The binder covered a surface of a bacterial TonB C-terminal domain-containing protein made up of an exposed strand edge, the neighbouring face of the sheet and one side of a helix.

Target sequence: MNNFILFAGLLFAFLPSCDIANAQDAQSGSLSIFCTAPAVYGKGREESEIAERVNLKTQYFANCYGRNITSGEAREFKVRFRFVIKPAGNVDSVTIVFDGTKNAGFLECMKGIFLQMQFVKIPLNQGDCAVEQSVIFRVL

Starting minibinder, 88 residues: MDLREIVEPILRDIKEGETYSFELDGYTYSLKLHPGGLFSLEAKDNDSESDKELKVYFNPSNNYRNDDERVRVIVSIFDYLVDELESE

This is the structural model for those sequences.
């Protein structure tokens, strides 16, 4: 569990800790998260570079899932986002292109992750790069 | 031989930067390990006239720590790719 330090500091007295598995892990079981090859529109950025940076966030995607997807909702779905990477490497906007979940809290959680991504800086004259990225959630 | 029996030894011996390809039941599968623990997985229908090929990326590093779990997930993703190819 990669976040136990914070939990130990805040939750020392209050919770019978699900210390081996967070409620998220126990609820999800064998959650599988993977991403399609991103569709890349613009100069200066390659599919594999973008895929690498997006896929570094898999744990954050899992956290969005565990905090927002409840029983009675579809547990397997695809969502697709469009985001714009500025030459400086920051993400300027994120919109939902396809919503397979209908869970607003989950989608807002996911948008926040994309908005905080940082990519490699490229020359300003290369312009913006738009990306369409699907993320797939399945249960093993 | 099934998909798991093929994938398991590949994952045991996989080296960063190398592409491992194999055929099974009319499909060509490819697996590559990229820097940072990232996998790319591809599947192609060998009999399709469209030459359709599907590709996904998967990073197990924080969620799948043992070899058995990694094998199961990668096989599951390949099964997903074949299902998508067949739905066309």
């Amino acid at each position: 569990m990669n976040n136990f330090i914070l939990f130990a500091g805040l939750l020392f007295a209050f919770l019978p800790s699900c210390d081996i598995a967070n409620a998220q892990d126990a609820q999800s079981g064998s959650l599988s998260i993977f991403c399609t090859a991103p569709a890349v529109y613009g100069k200066g950025r390659e599919e594999s570079e973008i895929a690498e940076r997006v896929n570094l966030k898999t744990q954050y995607f899992a956290n969005c899932y565990g905090r927002n997807i409840t029983s009675g909702e579809a547990r397997e779905f695809k969502v697709r986002f469009r985001f714009v990477i500025k030459p400086a490497g920051n993400v300027d906007s994120v919109t939902i292109v396809f919503d397979g979940t209908k869970n607003a809290g989950f989608l807002e959680c996911m948008k926040g992750i994309f908005l905080q991504m940082q990519f490699v800086k490229i020359p300003l004259n290369q312009g913006d790069c738009a990306v369409e990225q699907s993320v797939i959630f399945r249960v093993l | 031989m099934d998909l798991r029996e093929i994938v398991e030894p590949i994952l045991r011996d996989i080296k960063e930067g190398e592409t491992y390809s194999f055929e099974l039941d009319g499909y060509t599968y490819s697996l590559k390990l990229h820097p940072g623990g990232l996998f790319s997985l591809e599947a192609k229908d060998n009999d399709s006239e469209s030459d359709k090929e599907l590709k996904v990326y998967f990073n197990p590093s924080n969620n799948y720590r043992n070899d058995d779990e990694r094998v199961r997930v990668i096989v599951s993703i390949f099964d997903y790719l074949v299902d998508e190819l067949e739905s066309e």

At the start, the binder's fourth strand paired with the backbone of target Cys35 and Ala37, while its second helix lay over target Phe34, Ile136, Arg138 and Leu140. All structures and binding effects here came from computation, not experiment. Each variant was built on the running best, and residues belong to the binder unless marked as the target's.

## Variant 1

The first variant combined p.Lys55Tyr, p.Ser76Leu and p.Ile77Glu. Lys55, on the fourth strand, had formed a salt bridge with target Glu47; on the second helix, the Ser76 backbone had hydrogen-bonded to target Arg138 and Ile77 had touched target Phe34. The edits were predicted to be severely damaging. No reliable pose emerged, perhaps because a charge pair was removed and a carboxylate placed against an aromatic ring.

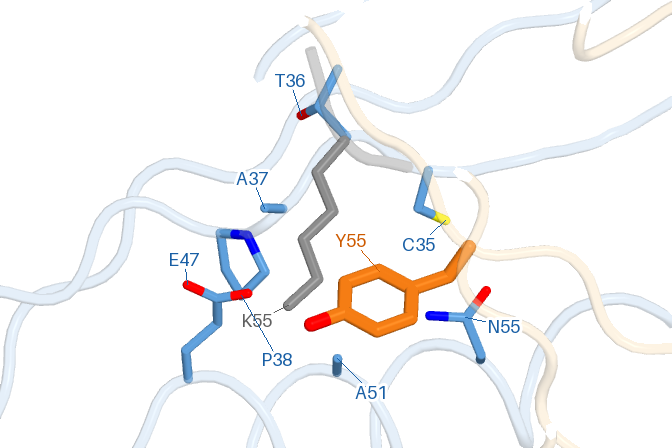
The p.Lys55Tyr edit overlaid on the earlier pose near target Ala37 and Glu47, with the old side chain gray, the new one orange and target residues blue. Only one of the repeated predictions is pictured each time, with dashes for its possible hydrogen bonds; the text goes by what most predictions agree on, which may be fewer bonds.

## Variant 2

Two neighbours of target Phe34 were changed by p.Val56Gln and p.Ile77Val; Val56 had also touched target Cys35 and Thr36. The pair was predicted to impair binding greatly. The binder could not be placed with confidence, suggesting that this patch needed close nonpolar cover.

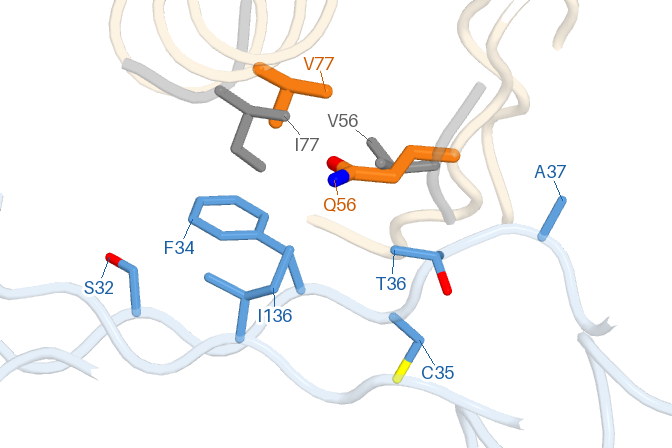
The p.Val56Gln and p.Ile77Val edits around target Phe34.

## Variant 3

Here p.Phe58Asn and p.Tyr80Ile replaced two rings resting against target Phe34, with Tyr80 also reaching target Ile136 and Arg138. This was predicted to be highly damaging. Asn58 only grazed target Asn55, although Ile80 still met target Phe34 and Glu84 gained a salt bridge with target Arg138. Val56 lost contact with target Phe34, so poorer burial of that ring was a likely cause.

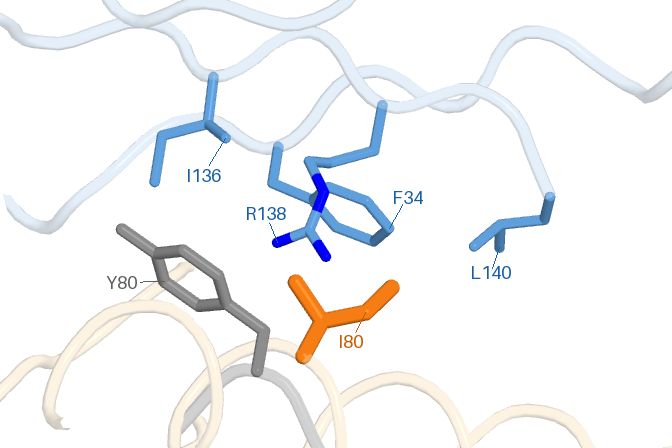
The p.Tyr80Ile edit beside target Phe34, Ile136 and Arg138.

## Variant 4

Before p.Tyr64Asp and p.Val73Ala, loop residue Tyr64 had hydrogen-bonded to the backbone of target Leu31, and helical Val73 had touched target Leu140. The edits were predicted to be tolerated, with little net change, and were not kept. Asp64 made no lasting contact, but Arg65 took over the hydrogen bond and Ala73 still reached target Leu140, which probably limited the cost.

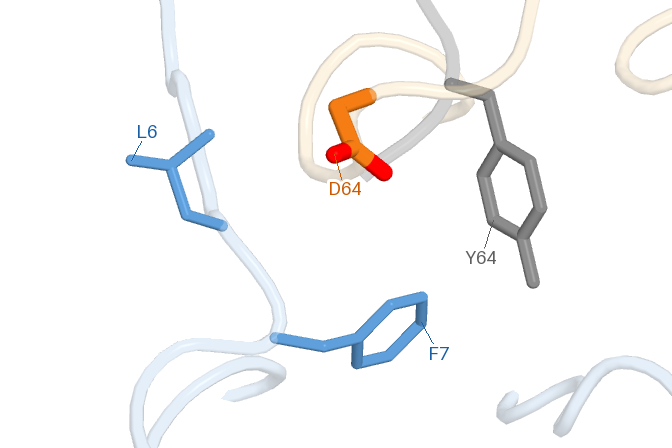
The p.Tyr64Asp edit with target Leu6 and Phe7, the old binder overlaid on the new pose.

## Variant 5

This variant carried p.Lys55Arg, p.Val56Ala and p.Arg65Phe. Lys55 had paired with target Glu47, Val56 had lain along target Phe34 to Thr36, and loop residue Arg65 had lacked a stable partner. The set was predicted to improve binding and became the running best. Arg55 kept the salt bridge, Ala56 still touched target Phe34, and Phe65 met target Ser32 and Leu140. The added nonpolar cover may have helped, as may a new hydrogen bond from Asn59 to the backbone of target Asn55.

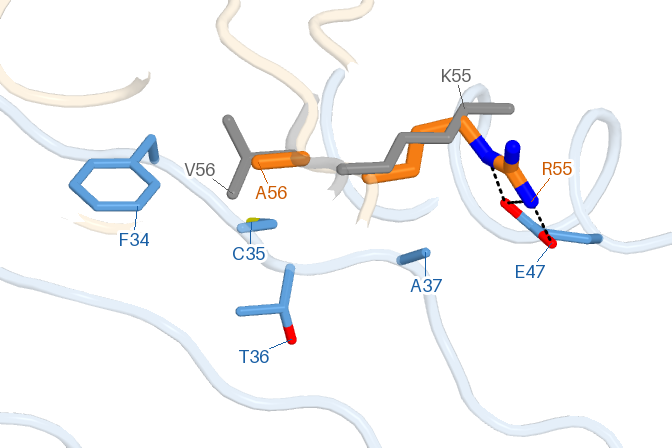
The p.Val56Ala and p.Lys55Arg edits near target Phe34 and Glu47.

## Variant 6

Three loop edits, p.Ser50Glu, p.Asn62Gly and p.Tyr64Asn, accompanied p.Ser76Asp. Asn62 had hydrogen-bonded to target Gln59, Ser76 had only brushed target Arg138, and the other two had no persistent contacts. Predicted to be advantageous, all four were carried forward. Asp76 formed a salt bridge with target Arg138, plausibly outweighing packing lost by Ala56 and Phe65, while the edited loop residues made little or no contact.

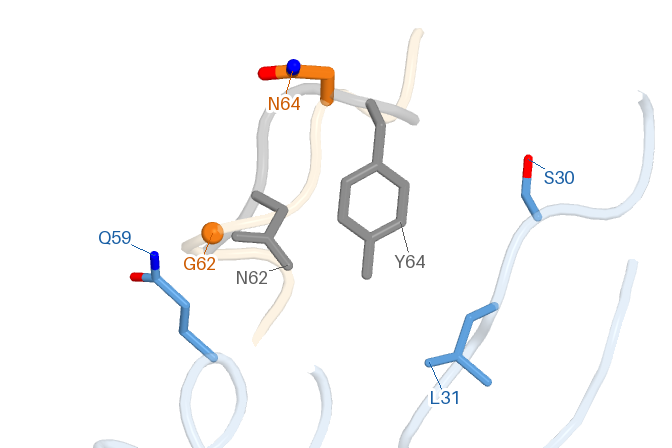
The p.Tyr64Asn and p.Asn62Gly edits with target Leu31 and Gln59.

## Variant 7

Next, p.Phe58Ile and p.Val73Ala trimmed side chains touching target Phe34 and Leu140, respectively. The pair was predicted to improve binding, giving a new running best. Ile58 contacted both target Ile33 and Phe34, Ala73 kept its contact, and Asn63 gained a hydrogen bond to the backbone of target Ile33. Smaller nonpolar residues may have let the binder settle closer, and isoleucine generally suits strands.

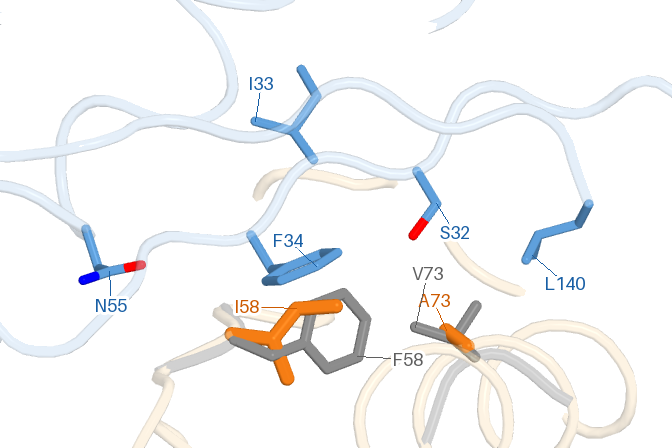
The p.Phe58Ile and p.Val73Ala edits near target Ile33, Phe34 and Leu140.

## Variant 8

The edits were p.Tyr57Pro, p.Asn63His, p.Ala73Leu and p.Ile77Arg. Tyr57 had paired with the backbone of target Cys35 and hydrogen-bonded to target Glu47; the others had contacted target Ile33, Leu140 and Phe34, respectively. Together they were predicted to impair binding severely, and the pose became uncertain. Proline lacks the amide hydrogen used in strand pairing, and arginine brought charge to a nonpolar patch; either could have been responsible.

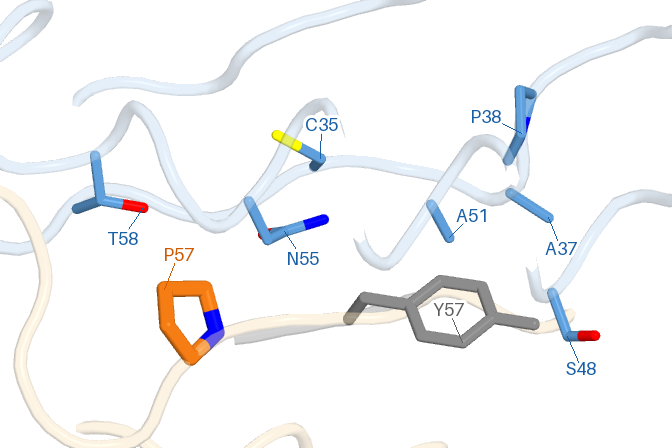
The p.Tyr57Pro edit overlaid on the earlier pose near target Cys35 and Ala51.

## Variant 9

This set comprised p.Ala56Gln, p.Gly62Asn, p.Ala73Ile and p.Asp76Pro. Ala56 had touched target Phe34, Gly62 had skimmed target Thr58 and Gln59, Ala73 had met target Leu140, and Asp76 had paired with target Arg138. The combination was predicted to be strongly damaging. No dependable pose was found; proline removed the acidic partner and may also have distorted the helix.

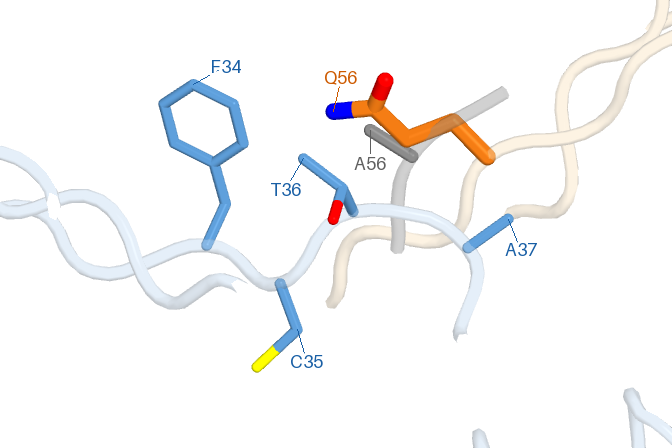
The p.Ala56Gln edit alongside target Phe34 to Ala37.

## Variant 10

With p.Arg55Val and p.Ala73Leu, the partners of target Glu47 and Leu140 were replaced. Binding was predicted to be greatly impaired. Val55 preserved backbone pairing with target Ala37 but not the salt bridge, and Leu73 met target Ser32 instead. Asn59 and Asn63 lost their hydrogen bonds, so crowding by leucine may have compounded the loss of charge.

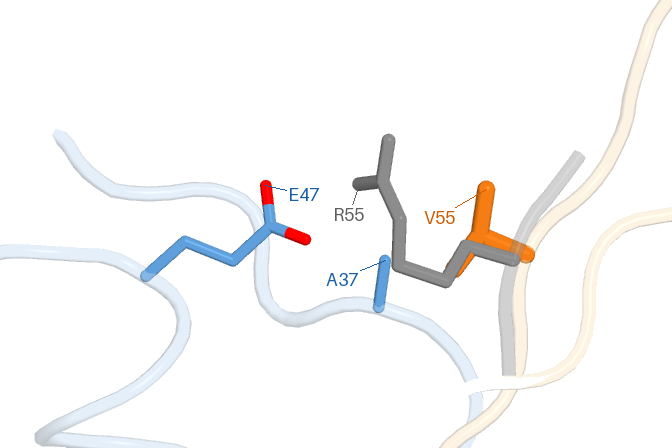
The p.Arg55Val edit near target Ala37 and Glu47.

## Variant 11

The variant joined p.Asn63Asp, p.Arg72Leu and p.Tyr80Ile. Asn63 had bonded to target Ile33, Arg72 had touched target Leu140, and Tyr80 had covered target Phe34 and Ile136. These edits were predicted to be very damaging. Without a trustworthy pose, contacts could not explain why, although the shared edit with variant 3 suggested a need for the tyrosine ring.

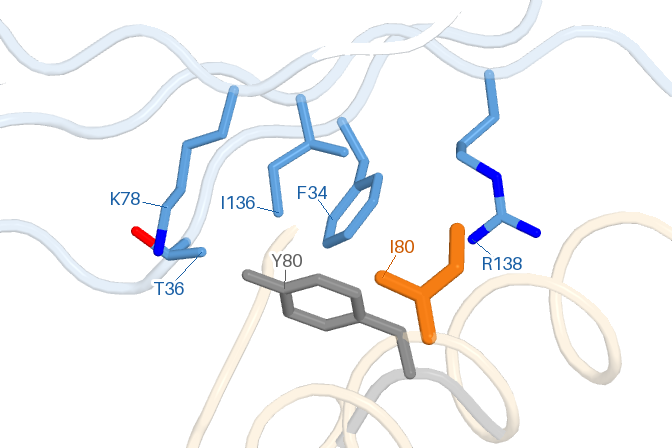
The p.Tyr80Ile edit among target Phe34, Thr36 and Ile136.

## Variant 12

Three aromatic residues became charged through p.Tyr57Asp, p.Phe65Arg and p.Tyr80Arg. Tyr57 had sat among target Ala37, Pro38, Glu47 and Ala51, Phe65 against target Ser32, and Tyr80 over target Phe34 and Ile136. The change was predicted to impair binding drastically. Placement was unreliable, probably reflecting lost ring packing and repulsion between Asp57 and target Glu47.

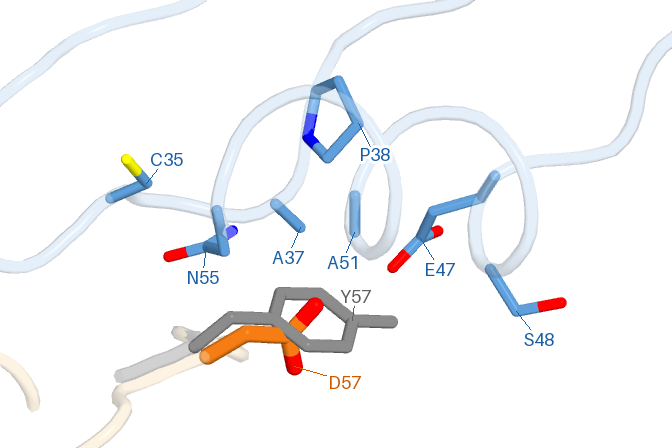
The p.Tyr57Asp edit overlaid on the earlier pose near target Pro38, Glu47 and Ala51.

## Variant 13

Here p.Gly37Ile and p.Asp67Leu altered residues without regular target contacts, while p.Asp76Ser replaced the partner of target Arg138. The set was predicted to be damaging. Ile37 and Leu67 remained unengaged, and Ser76 made a hydrogen bond in place of the salt bridge, suggesting that the negative charge mattered.

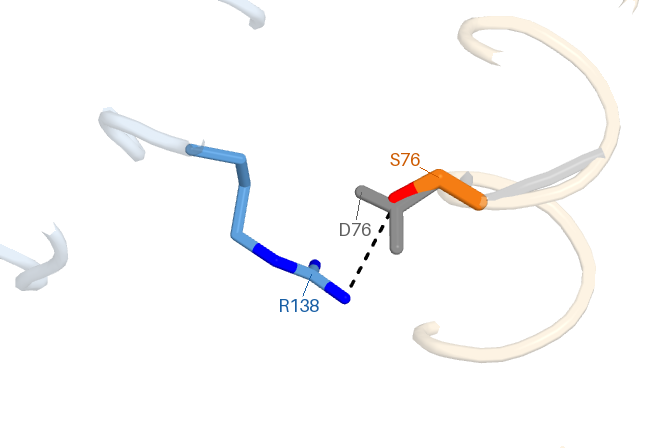
The p.Asp76Ser edit beside target Arg138, the old binder overlaid on the new pose.

## Variant 14

The fourth strand received p.Arg55Tyr, p.Tyr57Val and p.Ile58His. Arg55 and Tyr57 had both engaged target Glu47, and Ile58 had touched target Ile33 and Phe34. The edits were predicted to impair binding. Strand pairing survived, with Tyr55 hydrogen-bonding to target Glu47 and His58 to the backbone of target Ile33. These bonds apparently did not compensate for the lost salt bridge and packing.

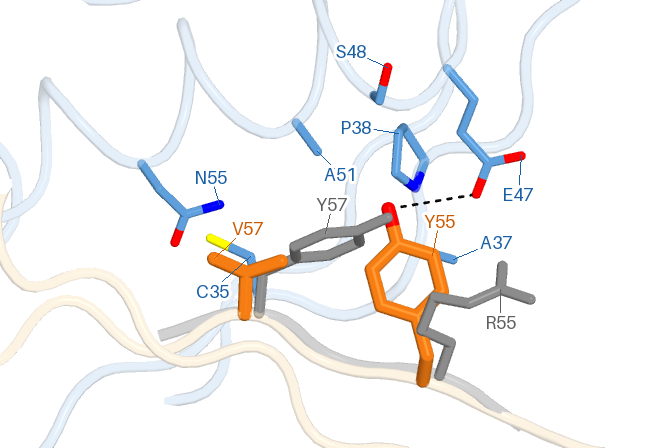
The p.Tyr57Val and p.Arg55Tyr edits near target Cys35, Ala37 and Glu47.

## Variant 15

The edits p.Arg55Phe, p.Ala56Phe and p.Phe65Asn changed the partners of target Glu47, Phe34 and Ser32, respectively. They were predicted to be severely damaging. The binder shifted: Phe55 lacked both the salt bridge and the backbone bond, Phe56 scarcely reached target Phe34, and Asn65 held no contact. Two added rings may have been too bulky for close strand pairing.

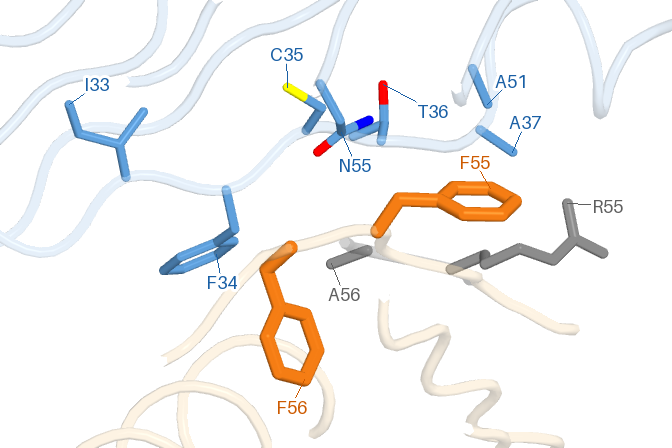
The p.Arg55Phe and p.Ala56Phe edits near target Phe34 and Ala37, the old binder overlaid on the new pose.

## Variant 16

This variant combined p.Leu38Val, p.Asn63His and p.Arg72Glu. Leu38, on the third strand, had touched target Glu52 and Asn55, Asn63 target Ile33, and Arg72 target Leu140. Predicted to be tolerated, with no clear gain, it did not replace the running best. Val38 still met target Asn55, His63 preserved the hydrogen bond to target Ile33, and Glu72 still touched target Leu140, so each substitute seemed to do much the same job.

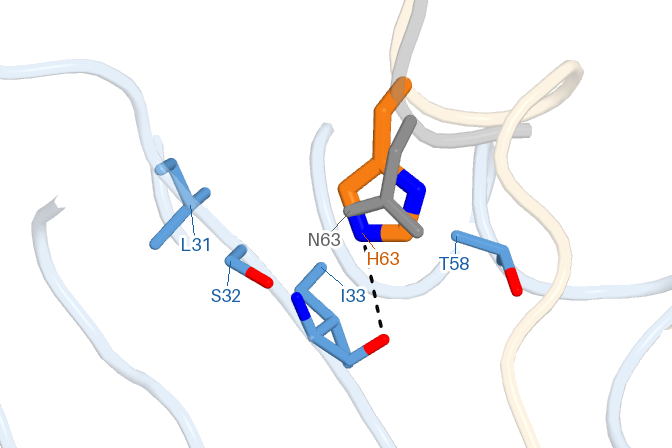
The p.Asn63His edit near target Ser32, Ile33 and Thr58.

## Variant 17

Before p.Leu38Asn, p.Ala56Ser and p.Asn63Gly, Leu38 had rested against the target helix, Ala56 against target Phe34, and Asn63 had bonded to target Ile33. The combination was predicted to impair binding. Asn38 and Ser56 made only glancing contacts and Gly63 lost the hydrogen bond, probably loosening the interface at several points.

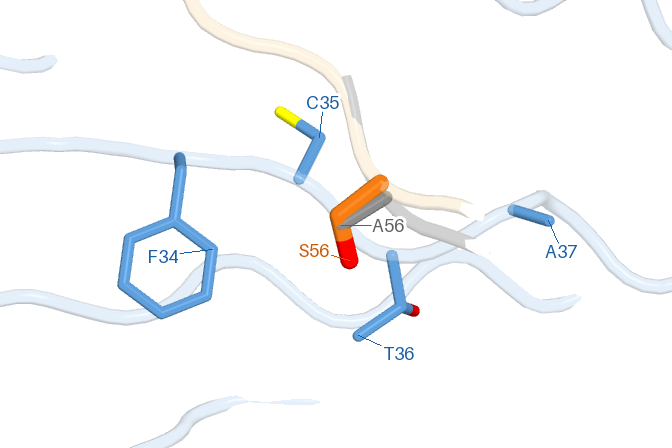
The p.Ala56Ser edit alongside target Phe34 to Ala37.

## The overall best design

Variant 7 was the overall best and was predicted to bind far better than the start. It carried p.Ser50Glu, p.Lys55Arg, p.Val56Ala, p.Phe58Ile, p.Asn62Gly, p.Tyr64Asn, p.Arg65Phe, p.Val73Ala and p.Ser76Asp, and its interface was modelled with confidence.

Final sequence: MDLREIVEPILRDIKEGETYSFELDGYTYSLKLHPGGLFSLEAKDNDSEEDKELRAYINPSGNNFNDDERVRAIVDIFDYLVDELESE

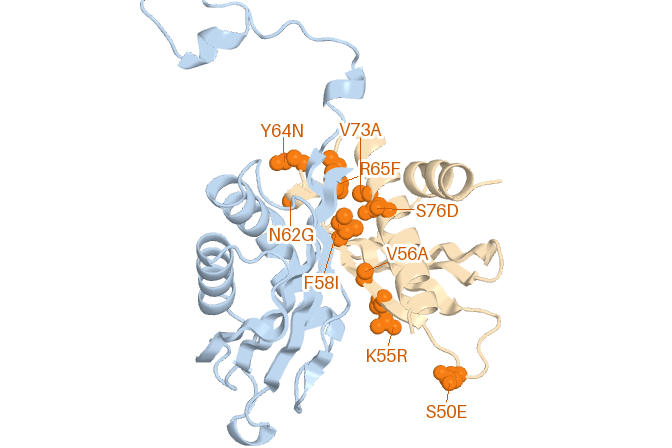
The final complex, with the target pale blue, the binder pale orange and side chains that differ from the start as orange spheres.

## What the target wants from a binder

Because edits always came in groups, preferences at single positions remain inferences. The predictions favored a strand paired with target Cys35 and Ala37, with Tyr57 reaching toward the target helix. They favored nonpolar cover of target Phe34 by small Ala56, branched Ile58 and Ile77, and aromatic Tyr80. Complementary charges flanked this core: Arg55 for target Glu47 and Asp76 for target Arg138. A small residue suited binder position 73, and a hydrogen-bonding asparagine or histidine suited position 63, while positions 64 and 72 were more permissive.

The predictions argued against proline in the pairing strand or second helix, polar or charged replacements around target Phe34, bulky residues at binder positions 56 and 73, and giving up either salt bridge.